Student: Which surface of the target, carboxymuconolactone decarboxylase, does this nanobody cover?

Tutor: A largely helical face with adjoining loops, mixing nonpolar patches and charged side chains, plus part of the C-terminal tail. The structures are computed, and every effect on binding is a prediction from the modelled interface, never a measurement.

Student: The target's sequence is: MPHLDAYPFTESIPLPTDDELGPETATYLHDFGRNYKDGRMMLGTGAIGRPMIELARAVFRVDGVDPKIRELICLRIAKLLGGVNPWGPNLRMLDNLGATDAEKQGIQNDGPVTGLDDDATLVMLATEQITSNIGLQDTTLAALKQRFGDDLTRRYIAVICWYNMFNRFLVSTRVPTESEQEIIDKVGDQTMPA

The starting nanobody is: QVQLVESGGGLVQPGGSLRLSCAASGFTFEDYLMAWFRQAPGKEREGVSWLTVASGTTTYVDSVKDRFTISRHNANNTVYLQMNMLKPEDTAIYYCAALDLDLALSGYYGGYYWGQGTQVTVSS

Numbering runs sequentially along each chain, with no antibody scheme. The first round is Leu105Phe in the binder's CDR3, where leucine rests against target Met42 and Ile53. Would the complex be more or less stable?

Tutor: Less stable, the prediction says. Phenylalanine finds no lasting contact, binder Ala104 leaves target Phe60, and binder Asp102 loses its salt bridge to target Arg61. The rigid ring probably fits poorly here.

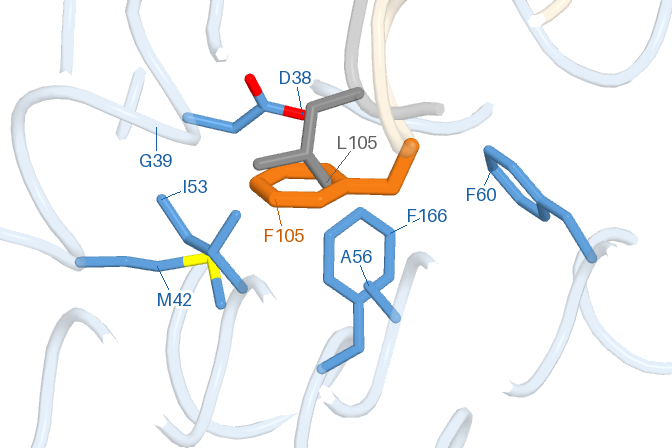
Leu105Phe near target Met42 and Ile53, with the old side chain gray, the new one orange and target residues blue. Only one of the repeated predictions is pictured each time, with dashes for its possible hydrogen bonds; only those that persist from model to model count as bonds in the text.

Student: Binder Asp100 grazes target Arg34, and binder Leu101 brushes target Phe60, Arg61 and Met93. Do Asp100Tyr and Leu101Phe together improve complementarity?

Tutor: No, predicted binding worsens greatly, and no reliable binding arrangement emerges. Added bulk may disturb CDR3, but this round cannot separate the substitutions.

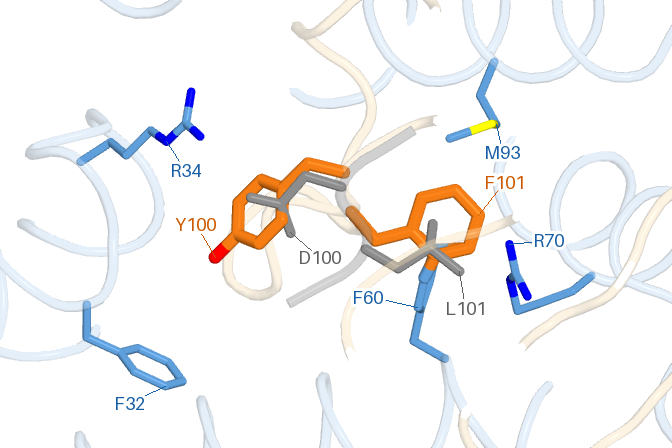
Asp100Tyr and Leu101Phe with target Arg34, Phe60 and Met93.

Student: Is Ala104His with Leu105Pro harmful or helpful? The alanine touches target Phe60, and the leucine target Met42 and Ile53.

Tutor: Neither, by prediction, so the starting design remains the current lead. Histidine hydrogen-bonds to target Asp38, while proline keeps leucine's partners and adds target Asp38, Ala56 and Phe166. Losses elsewhere, including binder Tyr108's contact with target Pro89, may offset those gains.

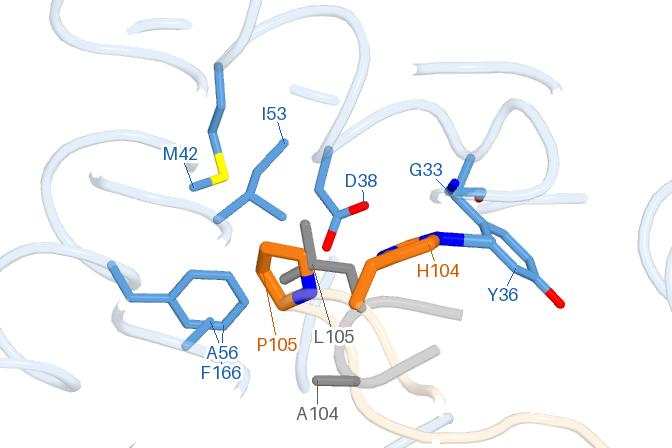
Ala104His and Leu105Pro among target Tyr36, Asp38, Met42 and Ile53.

Student: Binder Ser55, in CDR2, lies against target Asp63. Explain what Ser55His does to binding.

Tutor: It impairs predicted binding. Histidine hydrogen-bonds to the backbone of target Arg61, but binder Ala54 loses its contact with that arginine. The larger side chain seems to displace its neighbor.

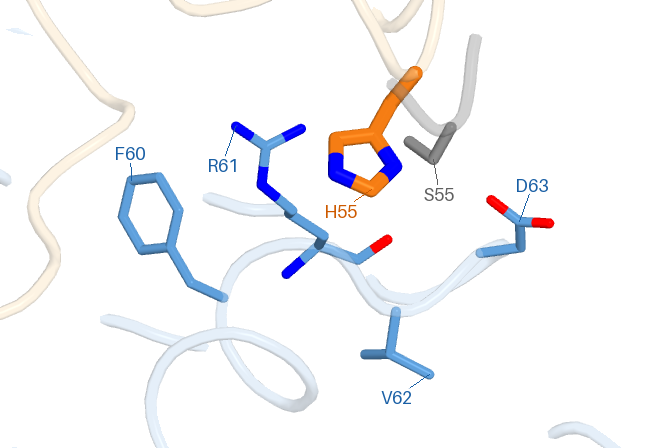
Ser55His beside target Arg61 and Asp63.

Student: Binder Trp50, in CDR2, hydrogen-bonds to the backbone of target Asn96 and covers target Leu97 and Gly98. Does Trp50Gln leave affinity intact?

Tutor: No, predicted affinity drops sharply, and the nanobody has no dependable placement. Glutamine can donate a hydrogen bond too, so the missing ingredient is probably tryptophan's broad, flat surface.

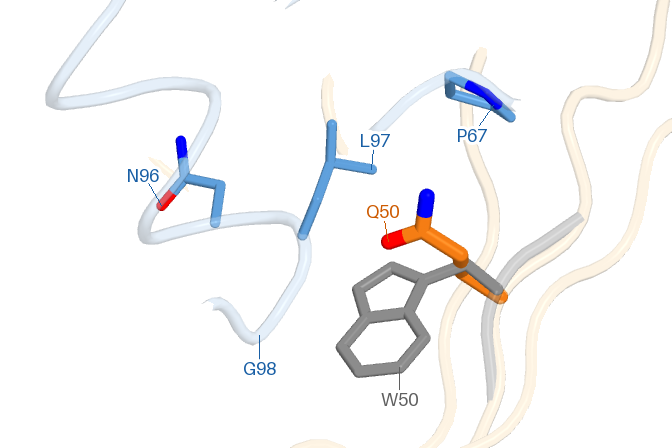
Trp50Gln overlaid on the current lead's pose, near target Asn96, Leu97 and Gly98.

Student: What does Asp100Tyr alone do to affinity, given that the aspartate only skims target Arg34?

Tutor: It leaves predicted affinity about where it was, although tyrosine now leans on that arginine. The earlier pair's large loss therefore points to Leu101Phe, alone or in combination with the tyrosine.

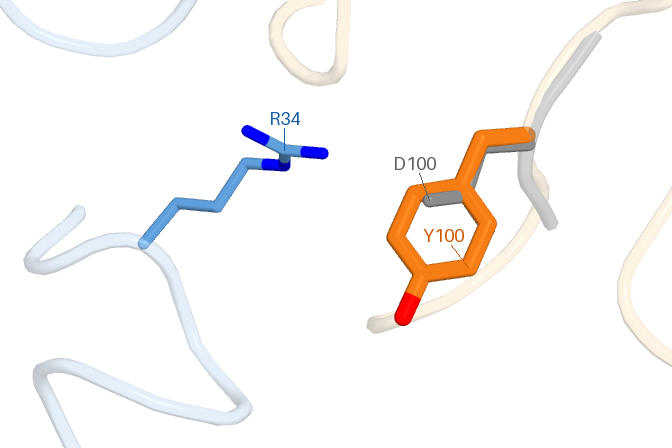
Asp100Tyr next to target Arg34.

Student: Binder Asp102, in CDR3, forms salt bridges with target Arg57 and Arg61. With Asp102Met, would the complex be more or less stable?

Tutor: About equally stable in the prediction. Methionine lies along target Arg57, and binder Ser106 picks up target Asn90 and Phe166. Exposed salt bridges often contribute little because water competes for the charges, which may apply here.

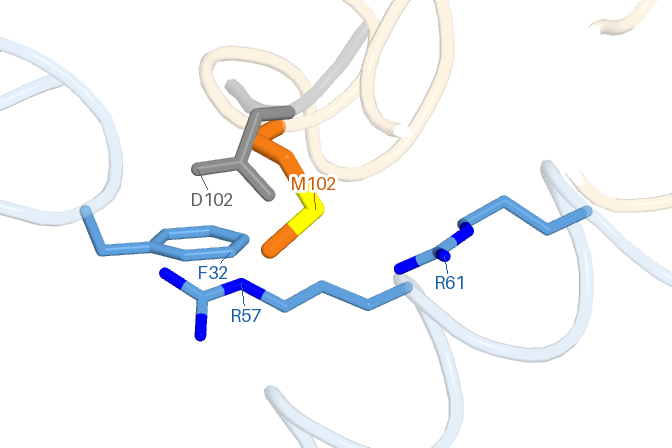
Asp102Met with target Phe32, Arg57 and Arg61.

Student: Binder Leu99, early in CDR3, touches target Met93. Does Leu99Gln improve the fit?

Tutor: No, predicted binding is essentially unchanged. Glutamine reaches the same methionine, suggesting that this spot tolerates a polar side chain of similar size.

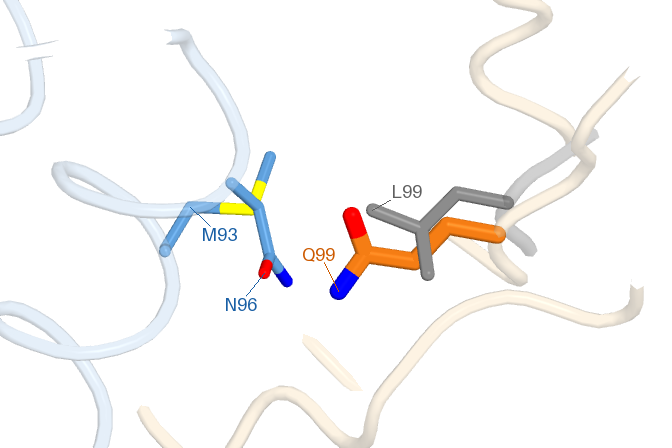
Leu99Gln near target Met93 and Asn96.

Student: Is Leu105Gly, removing the side chain that meets target Met42 and Ile53, harmful or helpful?

Tutor: Harmful, according to the model. Glycine holds no stable contact, the nanobody shifts, and binder Trp50 loses target Asn96, Leu97 and Gly98. Less nonpolar surface and a more flexible loop could both contribute.

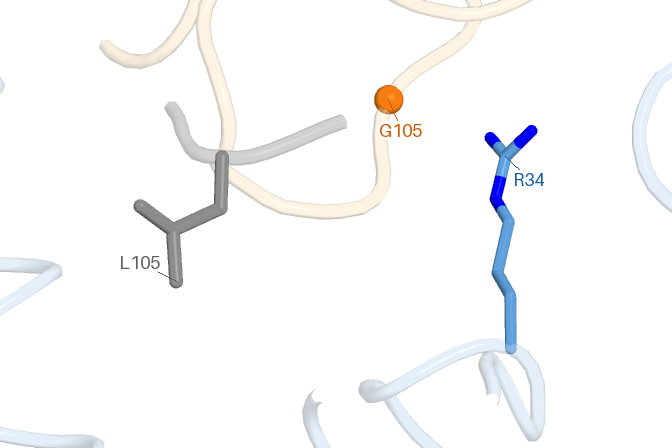
Leu105Gly with target Arg34, the old binder overlaid on the new pose.

Student: Back at binder Ser55, which touches target Asp63, what does Ser55Arg do to binding?

Tutor: It severely impairs predicted binding, leaving no credible docking. Arginine might pair with the aspartate, but target Arg61 is also nearby. Taken with the histidine result, this suggests limited room, perhaps compounded by charge repulsion.

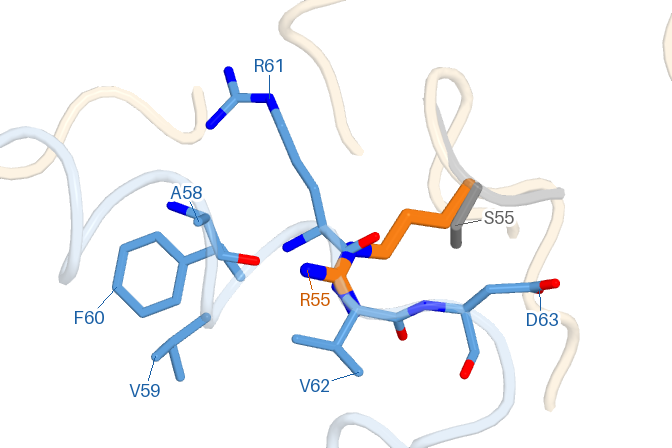
Ser55Arg overlaid on the current lead's pose, near target Arg61 and Asp63.

Student: Do Ala104Tyr and Leu105Asp together preserve affinity? They replace the residues touching target Phe60, Met42 and Ile53.

Tutor: No, predicted affinity falls. Tyrosine hydrogen-bonds to target Asp38 and the backbone of target Gly39, while aspartate forms a salt bridge with target Arg34. These polar contacts may not repay the lost nonpolar packing, though neither substitution is isolated.

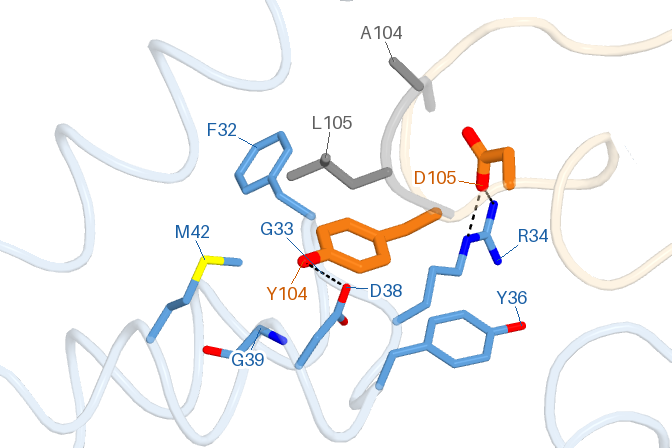
Ala104Tyr and Leu105Asp near target Arg34, Asp38 and Gly39, the old binder overlaid on the new pose.

Student: Binder Ser55 meets target Asp63, while binder Tyr108, in CDR3, lies on target Pro89 and makes a backbone hydrogen bond to target Arg92. What do Ser55Leu and Tyr108Asp do to affinity?

Tutor: They reduce predicted affinity drastically, and the model cannot settle on a complex. Leucine may crowd CDR2, and aspartate removes an aromatic contact. Either or both could be responsible.

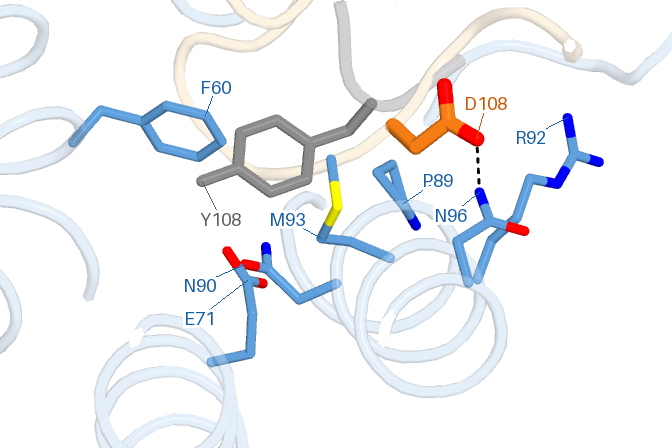
Tyr108Asp with target Pro89, Arg92 and Met93.

Student: In CDR3, binder Ser106 touches target Tyr36, and binder Tyr112 contacts target Asn96 and hydrogen-bonds to its backbone. With Ser106Phe and Tyr112Ile, would the complex be more or less stable?

Tutor: More stable, as predicted, and this becomes the current lead. Phenylalanine settles among target Phe32, Gly33, Tyr36, Gly39 and Ile53. Isoleucine still touches target Asn96, without the hydrogen bond. Burying the ring is a plausible explanation, but the substitutions arrive together and are carried forward together.

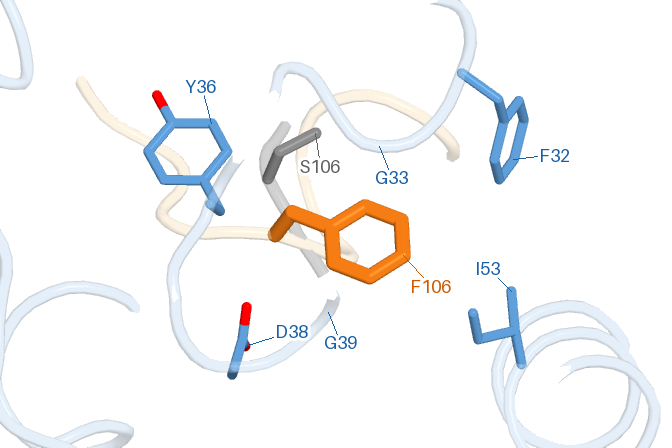
Ser106Phe among target Phe32, Gly33, Tyr36, Gly39 and Ile53.

Student: In this design, binder Leu105 sits against target Phe32, Ala56, Arg57 and Phe60. Does Leu105Pro improve complementarity?

Tutor: Yes, predicted binding improves, and proline joins the current lead. It retains target Ala56, Arg57 and Phe60, while binder framework residue Phe37 gains target Leu97, Gly98 and Met192. Its compact ring may brace the loop beside binder Phe106. Paired earlier with Ala104His it gave no net gain, so its neighbors probably matter.

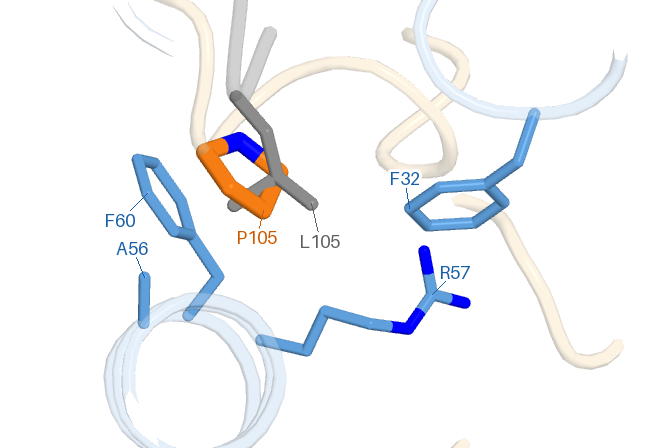
Leu105Pro with target Phe32, Ala56, Arg57 and Phe60.

Student: Binder Asp31, in CDR1, now only grazes target Arg61, and binder Gly110, in CDR3, just reaches target Gln190. Are Asp31Glu and Gly110Leu harmful or helpful?

Tutor: Very harmful, the prediction indicates. Glutamate remains marginal and leucine meets target Met93, while binder Phe37 and Arg45 lose contacts with the target's tail. The loop may need glycine's backbone freedom, but the contacts don't explain so large a loss, and neither change is isolated.

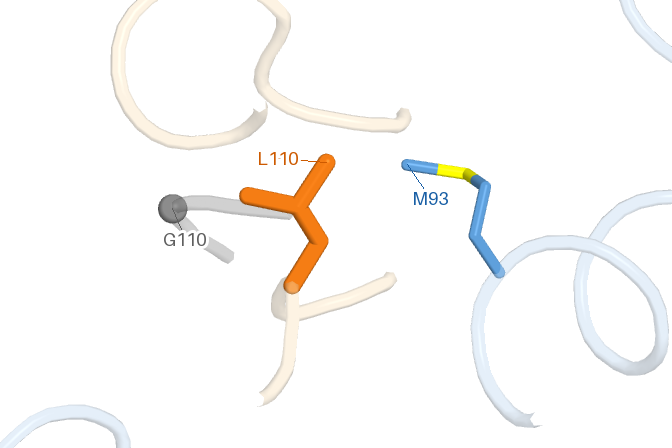
Gly110Leu beside target Met93, the old binder overlaid on the new pose.

Student: Binder Leu103, in CDR3, rests on target Arg34, and binder Phe106 nestles among target residues including Phe32, Tyr36, Met42 and Ile53. Explain what Leu103Lys with Phe106Gly does to binding.

Tutor: The pair greatly impairs predicted binding, and the nanobody moves. Lysine puts positive charge beside target Arg34, and glycine offers only a backbone hydrogen bond to target Asp38. Repulsion and lost aromatic packing are both plausible causes.

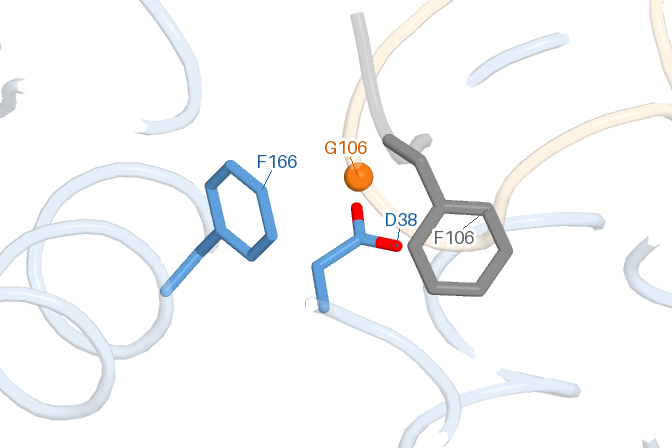
Phe106Gly with target Asp38 and Phe166, the old binder overlaid on the new pose.

Student: Binder Pro105 touches target Ala56, Arg57 and Phe60. Does Pro105Tyr leave affinity intact?

Tutor: No, predicted affinity drops steeply, with no trustworthy placement. As with phenylalanine earlier, an aromatic ring seems too bulky here, and proline's backbone constraint also disappears.

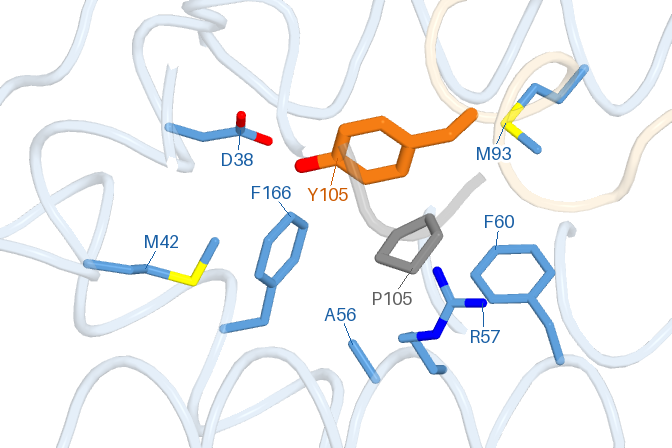
Pro105Tyr overlaid on the current lead's pose, near target Ala56, Arg57 and Phe60.

Student: Which design comes out best overall?

Tutor: The one carrying Leu105Pro, Ser106Phe and Tyr112Ile. It has a confidently modelled interface and is predicted to bind far better than the start.

Its sequence is: QVQLVESGGGLVQPGGSLRLSCAASGFTFEDYLMAWFRQAPGKEREGVSWLTVASGTTTYVDSVKDRFTISRHNANNTVYLQMNMLKPEDTAIYYCAALDLDLAPFGYYGGIYWGQGTQVTVSS

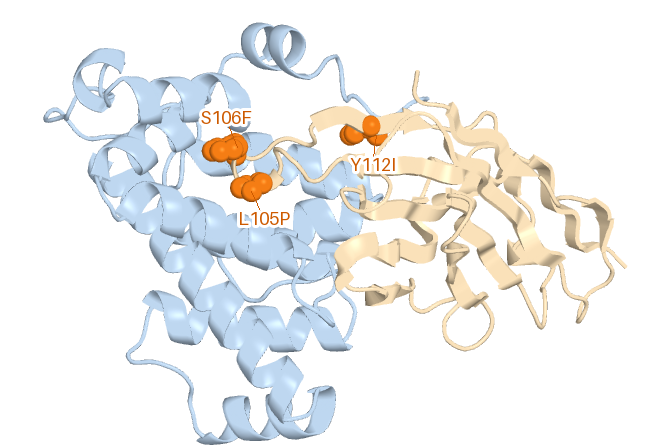
The whole final complex, with the target pale blue, the binder pale orange and side chains that differ from the start as orange spheres.

Student: What does this target want from a binder?

Tutor: The predictions favor a compact, nonpolar residue at binder position 105, proline in this setting, against target Ala56, Arg57 and Phe60. Beside it, they favor the design with phenylalanine at 106, reaching target Phe32, Tyr36, Met42 and Ile53. In CDR2, they favor tryptophan at 50 over target Leu97 and a small serine at 55 beside target Asp63.

In the final model, binder Tyr108 covers target Pro89, binder Ile112 meets target Asn96, and binder Phe37, Arg45 and Trp114 hold the tail around target Met192, though none is tested alone. Binder positions 99, 100 and 102 each accept a different chemistry in the starting design with little predicted change.

The predictions argue against aromatics or glycine at binder position 105, larger residues at 55 and glutamine at 50. From paired changes, and so less certainly, they also disfavor phenylalanine at 101, lysine at 103, aspartate at 105 or 108, glycine at 106 and leucine at 110.